# Single-residue swaps in a nanobody against a Rhizopus HMG box protein

The target is an HMG box domain-containing protein from Rhizopus.

Target sequence: MKTSTRSRSDASKIPRPMNSFMIYRLEKQREIVKECPGANHRDISKIIAKWWKEMSEEEKQSYRTKALMARHEHSQR

Starting nanobody, numbered sequentially along the chain: QVQLQESGGGLVQAGGSLRLSCAASGNISIDDIMGWYRQAPGKEREFVASILGEDITFYADSVKGRFTISRDNAKNTVYLQMNSLKPEDTAVYYCAVTSLRGAYSSGRKTYWGQGTQVTVSS

Structure prediction before any mutation:
């Protein structure tokens, strides 16, 4: 069975899987909006990007694993 | 563990001003969300204001233009400047800290202070 972790799949219309930062950003955006209803989304995005930049490589690894699993799942489609 | 202590509450006439303070100790980061909530007798606790980072602020519609949240990072203290106070602002005001930044959490942890009474007489 041939699989690809980075897809140029025959079904090029399939949406690309999220990278590790996008997974983190979506998670934290949802959490912040729950705590701060009506917050400016541009400001939220700046803070999340700052948090990501300051995270240790060990902390980022859980999101890299999620991205790898999402990429694997995408290549199986 | 985070510990919060509010101060600055009291009795004030309508149109007056008060400044609430909340001193935080323990594992606090500048990137934690600090905020103020209030609960009037017989009502649910409601959001008042919060600050994210150094200067990203959010306000309930009922307090916009009258209340200002700010933060002193050197003292780990958040403030609520309350101007043009109305009798409907009467409540116990609670300080809260919420940590969302962590790499491994979809759950949030919110720490609460004991509350400080604000009473606005007509």
């Amino acid at each position: 069975m041939k699989t690809s972790t980075r897809s140029r799949s025959d079904a090029s219309k399939i949406p690309r899987p999220m990278n590790s930062f996008m997974i983190y950003r979506l998670e934290k955006q949802r959490e912040i909006v729950k705590e701060c209803p009506g917050a400016n989304h541009r400001d939220i995005s700046k803070i999340i990007a700052k948090w990501w930049k300051e995270m240790s490589e060990e902390e980022k690894q859980s999101y890299r694993t999620k991205a790898l699993m999402a990429r694997h799942e995408h290549s199986q489609r | 563990q985070v510990q919060l202590q509010e101060s600055g509450g009291g009795l004030v006439q309508a149109g007056g001003s008060l400044r609430l303070s909340c001193a935080a100790s323990g594992n606090i980061s500048i990137d934690d969300i600090m905020g103020w909530y209030r609960q009037a007798p017989g009502k649910e606790r409601e959001f008042v204001a919060s600050i994210l980072g150094e200067d990203i602020t959010f306000y309930a519609d009922s307090v916009k233009g009258r209340f200002t949240i700010s933060r002193d990072n050197a003292k780990n203290t958040v403030y609520l400047q309350m101007n043009s106070l109305k009798p409907e602002d009467t409540a116990v005001y609670y300080c809260a800290v919420t940590s969302l930044r962590g790499a491994y959490s979809s759950g949030r942890k919110t720490y609460w202070g004991q509350g400080t009474q604000v009473t606005v007489s007509s």

All structures and effects on binding described here are computational predictions, not measurements.

## S105Y

The S105Y swap in CDR3 leaves the modelled interface about as it was. Tyrosine puts a large aromatic ring in place of a small polar side chain, but neither the starting nanobody nor the mutant takes up a reliable position on the target, so there are no contacts to compare. The starting sequence remains the working design.

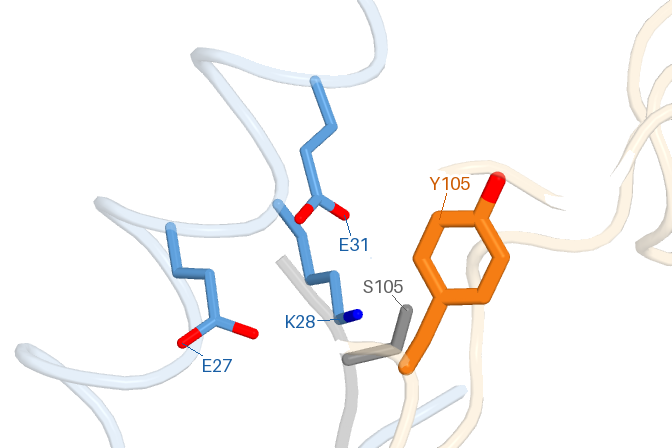
S105Y is shown with target residues E27, K28 and E31, with the old side chain in gray, the new one in orange and the target's residues in blue. Throughout, dashed lines are the polar contacts of just the one model drawn; the text counts only contacts that most of the models share.

## D31K

With D31K, in CDR1, the modelled interaction is essentially unchanged. The swap reverses a charge, which could matter beside a charged patch of the target. The binding mode is uncertain with either residue, however, so the result says little about which charge suits this position. D31 stays.

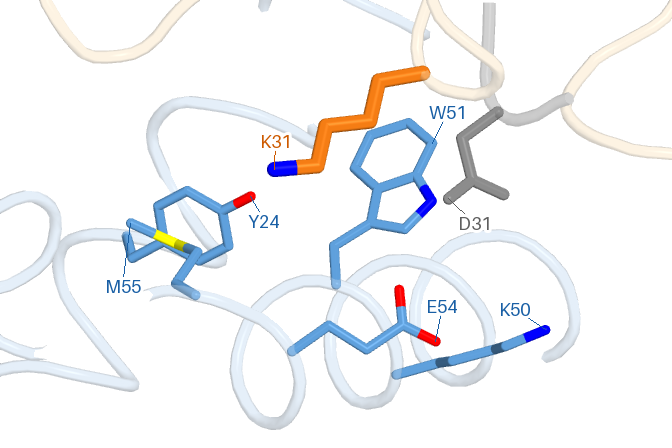
D31K is shown with target residues Y24, K50, W51, E54 and M55.

## Y104D

Y104D makes no appreciable difference to the modelled interface. This CDR3 position trades an aromatic ring for a short acidic side chain, and the nanobody still has no well-defined placement from which to read contacts. The working design keeps Y104.

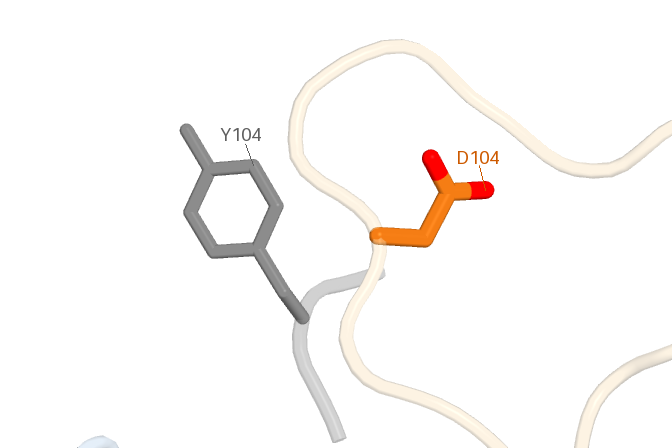
Y104D is shown with no target residue close enough to be drawn.

## F58Y

The F58Y mutant is on a par with the working design in its modelled interaction. Adding a hydroxyl to this CDR2 ring offers a possible hydrogen bond while keeping the bulk. The complex remains too uncertain to identify a partner for it, and the swap is dropped.

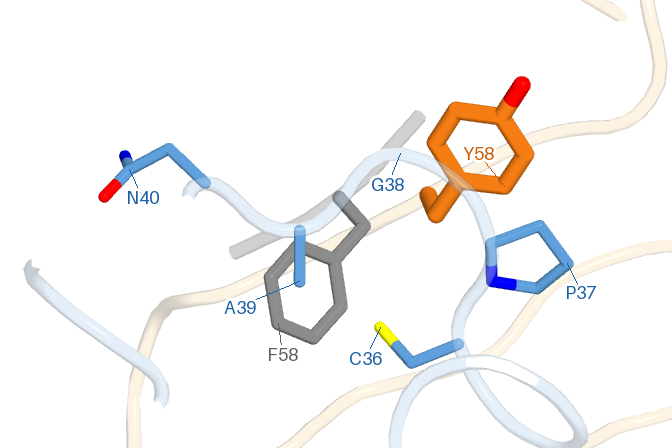
F58Y is shown with target residues C36, P37, G38, A39 and N40.

## R101K

R101K, in CDR3, improves the modelled interface. The nanobody now settles into a defined position, in which K101 forms a salt bridge with target E54, lies against target W51 and hydrogen-bonds through its backbone to target Y24.

Lysine suits such a site because its aliphatic stem can rest on the tryptophan while its amine reaches the carboxylate. Arginine is also positive, so the slimmer end of lysine may simply fit better, although there is no reliable arginine complex to confirm this. K101 enters the working design.

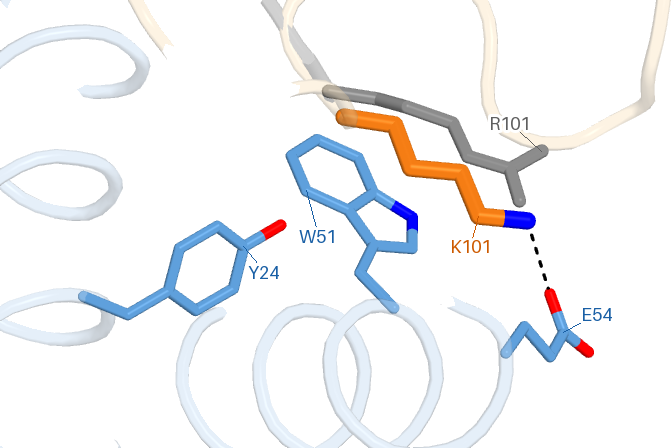
R101K is shown with target residues Y24, W51 and E54.

## R108Y

On the K101 background, R108Y has little effect on the modelled interaction. R108, in CDR3, forms a salt bridge with target E35. Tyrosine replaces this with a hydrogen bond to the same glutamate and rests against both E35 and target E31. The added surface contact may roughly offset the lost charge pair. The working design retains R108.

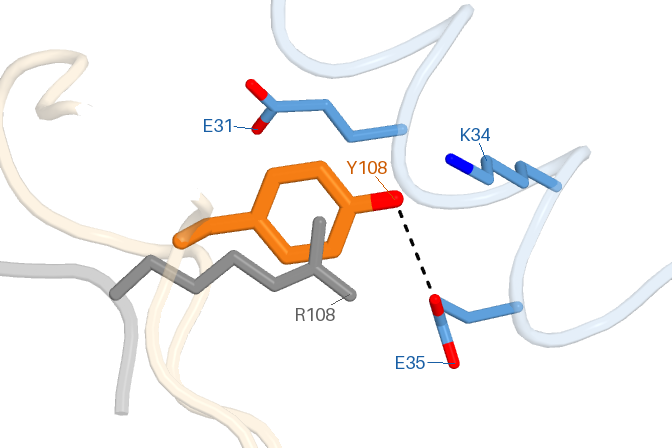
R108Y is shown with target residues E31, K34 and E35.

## L52Y

The modelled interaction gets stronger with L52Y, in CDR2. Leucine touches only target I47, whereas tyrosine extends across target I47, K50 and W51 and hydrogen-bonds to the latter two. A ring with a polar tip plausibly suits this mix of nonpolar surface and hydrogen-bonding groups.

The nanobody's framework also gains contacts: Y37 bonds to the backbone of target E35, and F47 meets target P37. In CDR1, D31 loses its hydrogen bond to target W51, and I33 leaves target E35. The gain may therefore reflect a wider adjustment as well as the new ring. Y52 is carried forward with K101.

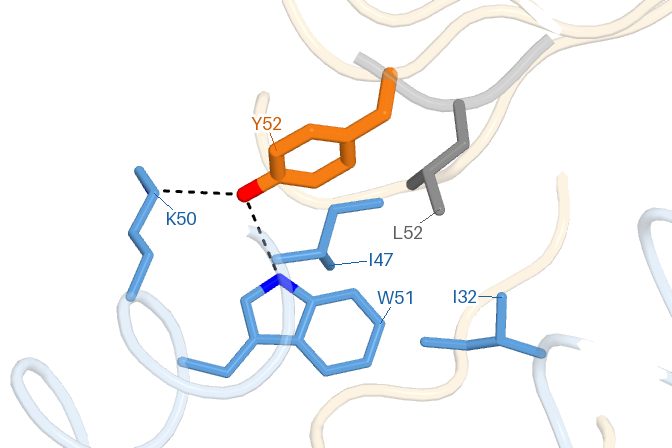
L52Y is shown with target residues I32, I47, K50 and W51.

## F58S

F58S improves the modelled interface. The CDR2 phenylalanine lies against target C36, A39, D43 and I47. Serine keeps only the C36 contact, but adds a hydrogen bond to the backbone of target P37 in the same loop.

Elsewhere, nanobody D31 recovers its bond to target W51, S50 bonds to the backbone of target E35, and L100 comes up against E35. Nanobody Y37 loses its bond to the E35 backbone, and Y52 no longer touches or bonds to target K50. One reading is that a small polar residue lets CDR2 settle against the target's exposed backbone in a way that the ring does not. The working design now carries Y52, S58 and K101.

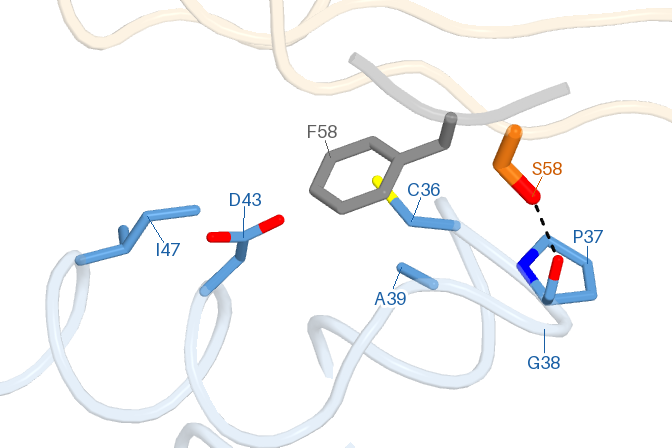
F58S is shown with target residues C36, P37, G38, A39, D43 and I47.

## R108Y with Y52 and S58

When R108Y is made in this background, the modelled interface deteriorates sharply. Arginine lies against target E35 and forms a salt bridge with it. Tyrosine instead hydrogen-bonds to target E31 and contacts E31, I32 and E35, and the whole nanobody shifts.

In the new position, nanobody I33 meets target I47, Y37 bonds to the backbone of target P37, and F47 touches target G38. Nanobody D31, however, loses its salt bridge with target K50 and both its hydrogen bond and its packing with W51. The same swap removed the E35 salt bridge earlier at little cost, so the displacement and the loss of the D31 contacts are the likelier explanation here. R108 is kept.

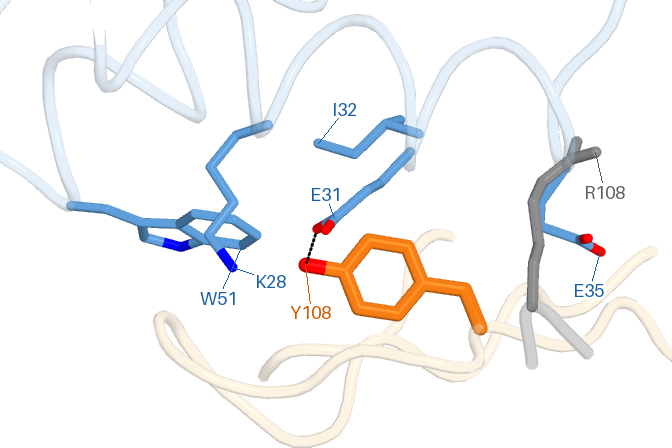
R108Y is shown with target residues K28, E31, I32, E35 and W51, with the old binder laid onto the new pose.

## A103P

A103P leaves the modelled interaction at much the same strength. Alanine at this CDR3 position rests on target Y63, and proline keeps that contact while also reaching target M55 and E59. The site accommodates the ring and its restricted backbone, but the extra contact brings no evident benefit. A103 remains in the working design.

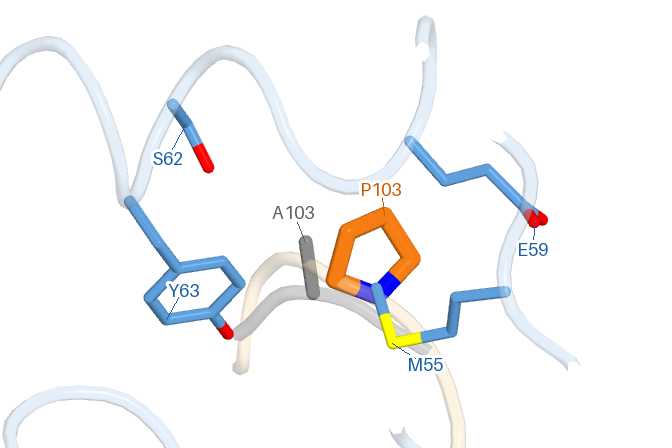
A103P is shown with target residues M55, E59, S62 and Y63.

## Y52L

Y52L, which restores the original CDR2 leucine, makes the modelled interaction stronger. Tyrosine contacts target I47 and W51 and hydrogen-bonds to W51, whereas leucine sits against the two target isoleucines I32 and I47. In CDR3, T98 loses a hydrogen bond to target E35, and L100 loses contact with the same residue.

The preference at position 52 thus reverses between the F58 and S58 backgrounds. With S58 present, tyrosine has already lost its hold on target K50, and leucine reaches I32, which it did not touch before. A compact hydrophobic fit may now be worth more than the remaining tyrosine hydrogen bond. The working design becomes the starting sequence with F58S+R101K.

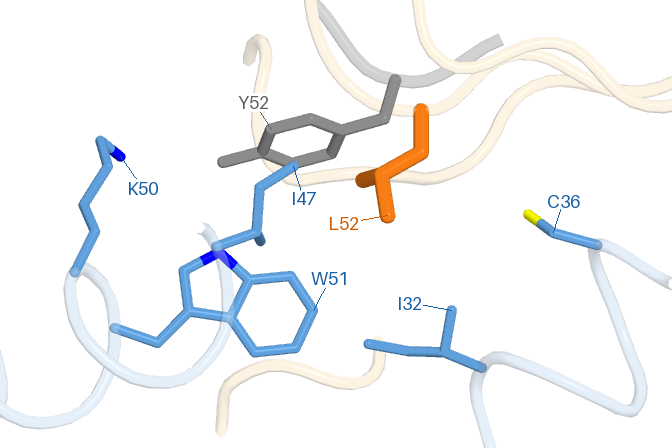
Y52L is shown with target residues I32, C36, I47, K50 and W51.

## L100V

The modelled interface holds steady with L100V. This CDR3 leucine lies against target E31, I32 and W51, and its backbone hydrogen-bonds to target K28. The shorter valine keeps all of these except I32, which nanobody I33 now touches, while nanobody S58 loses its bond to the backbone of target C36. A smaller aliphatic residue seems tolerable, perhaps because I33 covers the surface it vacates. The swap is not adopted.

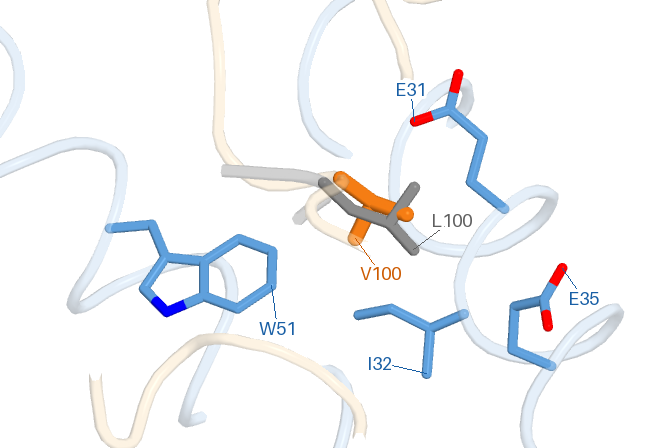
L100V is shown with target residues E31, I32, E35 and W51.

## L100F

With L100F, the modelled interaction gets much weaker. Phenylalanine retains the backbone bond to target K28 and the contacts with E31, I32 and W51, and it adds one with E35. Nanobody I33 gains target I32, while T98 loses touch with target E35.

These modest changes do not account for so large a drop. Since leucine and valine both fit, the rigid ring may be too bulky for the space between the target's helices. The working design keeps L100.

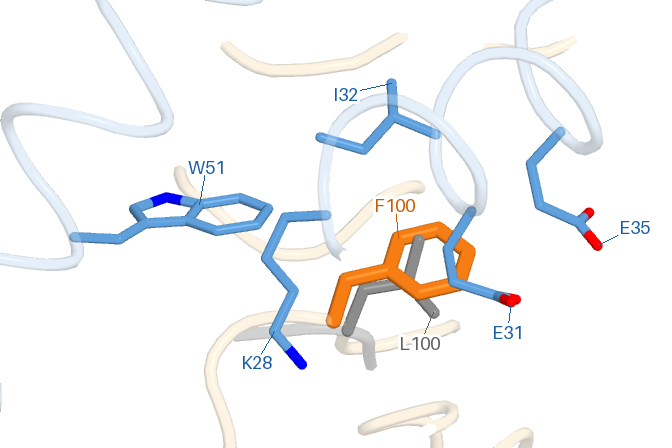
L100F is shown with target residues K28, E31, I32, E35 and W51.

## Y104R

Y104R neither strengthens nor weakens the modelled interaction appreciably. The CDR3 tyrosine lies against target E27 and K66, and its backbone hydrogen-bonds to target E27 and Y63. Arginine preserves both backbone bonds and the E27 contact, gives up K66, and forms salt bridges with target E27 and E31. The charges are complementary, but such pairs may gain little if they remain exposed to water. Y104 stays.

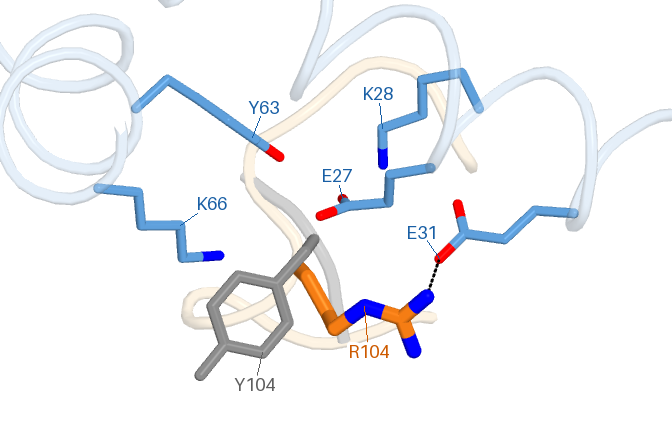
Y104R is shown with target residues E27, K28, E31, Y63 and K66.

## Y104S

The Y104S mutant has a modelled interface comparable to that of the working design. Serine loses the ring's packing against target E27 and K66, but hydrogen-bonds to target E27 and E31 and keeps the backbone bond to Y63. That so small a residue can stand in suggests the ring is dispensable, although serine offers no advantage and is not retained.

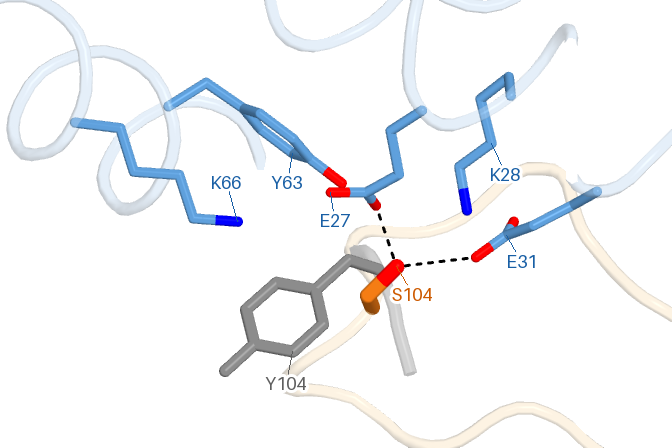
Y104S is shown with target residues E27, K28, E31, Y63 and K66.

## Y104N

Y104N produces no clear change in the modelled interface. Of the tyrosine's contacts, asparagine keeps only the backbone bond to target Y63. Tyrosine, arginine, serine and asparagine all share this bond, which suggests that the main chain matters more here than the side chain. The working design is unchanged.

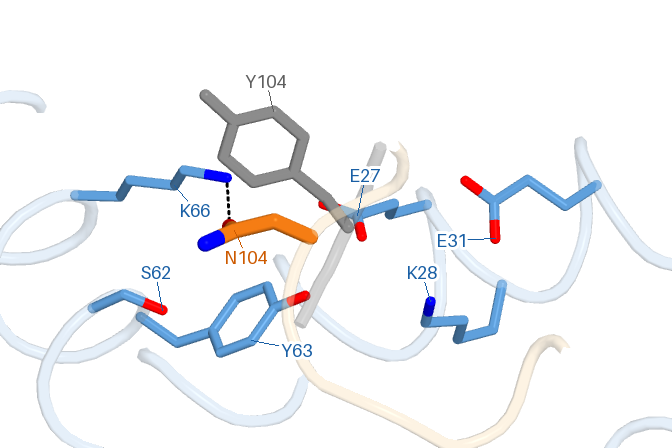
Y104N is shown with target residues E27, K28, E31, S62, Y63 and K66.

## S105K

With S105K, the modelled interaction stays about level. This CDR3 serine only grazes target E27 and E31. Lysine makes no consistent contact despite its complementary charge, although the neighboring Y104 now touches target E31. Position 105 appears to lie at the edge of the interface, and serine is kept.

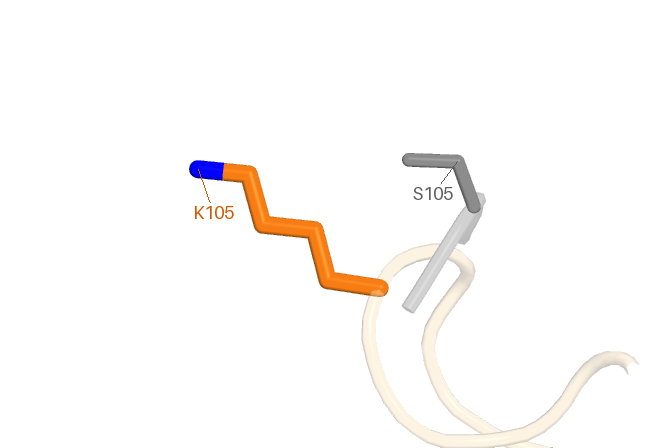
S105K is shown with no target residue close enough to be drawn.

## T98I

T98I leaves the modelled interface much the same. Threonine and isoleucine both rest against target E35 from CDR3. Both are beta-branched, and the threonine makes no hydrogen bond to the target in this design, so replacing its hydroxyl probably costs little. T98 is retained.

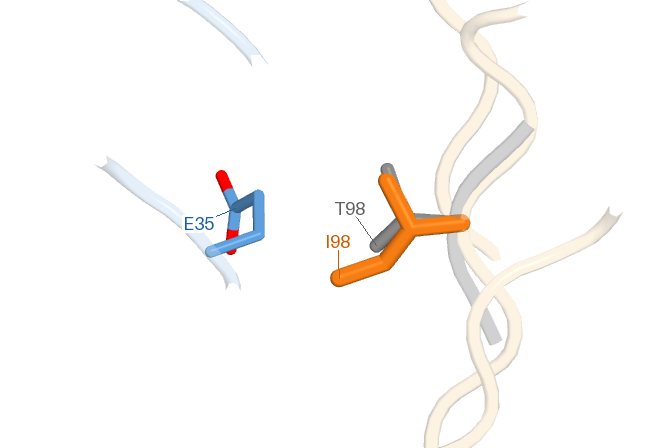
T98I is shown with target residue E35.

## Final design

The best design overall differs from the start by F58S+R101K. Its modelled interface is greatly improved over that of the starting nanobody, though it is predicted with only moderate confidence.

Final sequence: QVQLQESGGGLVQAGGSLRLSCAASGNISIDDIMGWYRQAPGKEREFVASILGEDITSYADSVKGRFTISRDNAKNTVYLQMNSLKPEDTAVYYCAVTSLKGAYSSGRKTYWGQGTQVTVSS

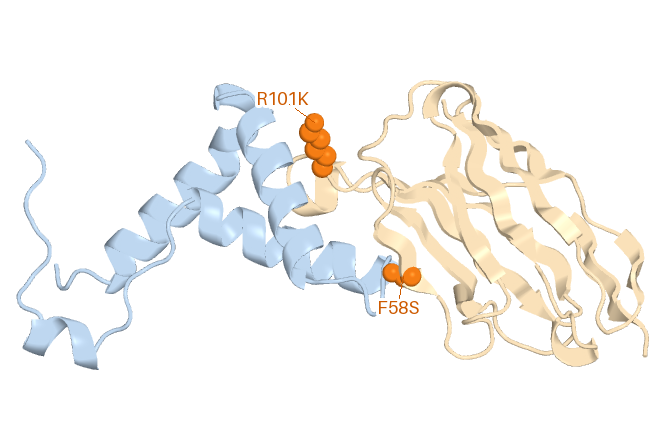
The whole final complex is shown with the target in pale blue, the binder in pale orange and the side chains that differ from the start as orange spheres.

## What the target wants from a binder

The predictions favor a binder that gathers several residues around target W51. Nanobody K101 lies against it and pairs with target E54, and lysine is preferred to arginine there. Nanobody D31 bonds to W51 and pairs with target K50. Each also sits near a like charge, K101 near K50 and D31 near E54, so precise placement probably matters.

Aliphatic side chains suit the nonpolar surface of target I32, I47 and W51. Nanobody position 100 takes leucine or valine, position 52 prefers leucine once S58 is present, and I56 lies against target D43 and I47. At the target's C36–P37 loop, the predictions favor a small hydrogen-bonding serine at position 58, with framework F47 alongside on P37. Nanobody I33, Y37, S50 and T98 surround target E35.

The CDR3 backbone from positions 100 to 104 bonds to target Y24, E27, K28 and Y63, and this arrangement appears worth preserving. The side chains tried at positions 98, 103, 104 and 105 make little predicted difference.

The swaps to avoid are phenylalanine at position 100 and, in the Y52 and S58 background, tyrosine at position 108, even though R108 is not among the final design's contacts. Both touch more of the target yet greatly weaken the modelled interaction. As positions 52 and 108 show, a swap's predicted effect can change once other parts of the interface have changed.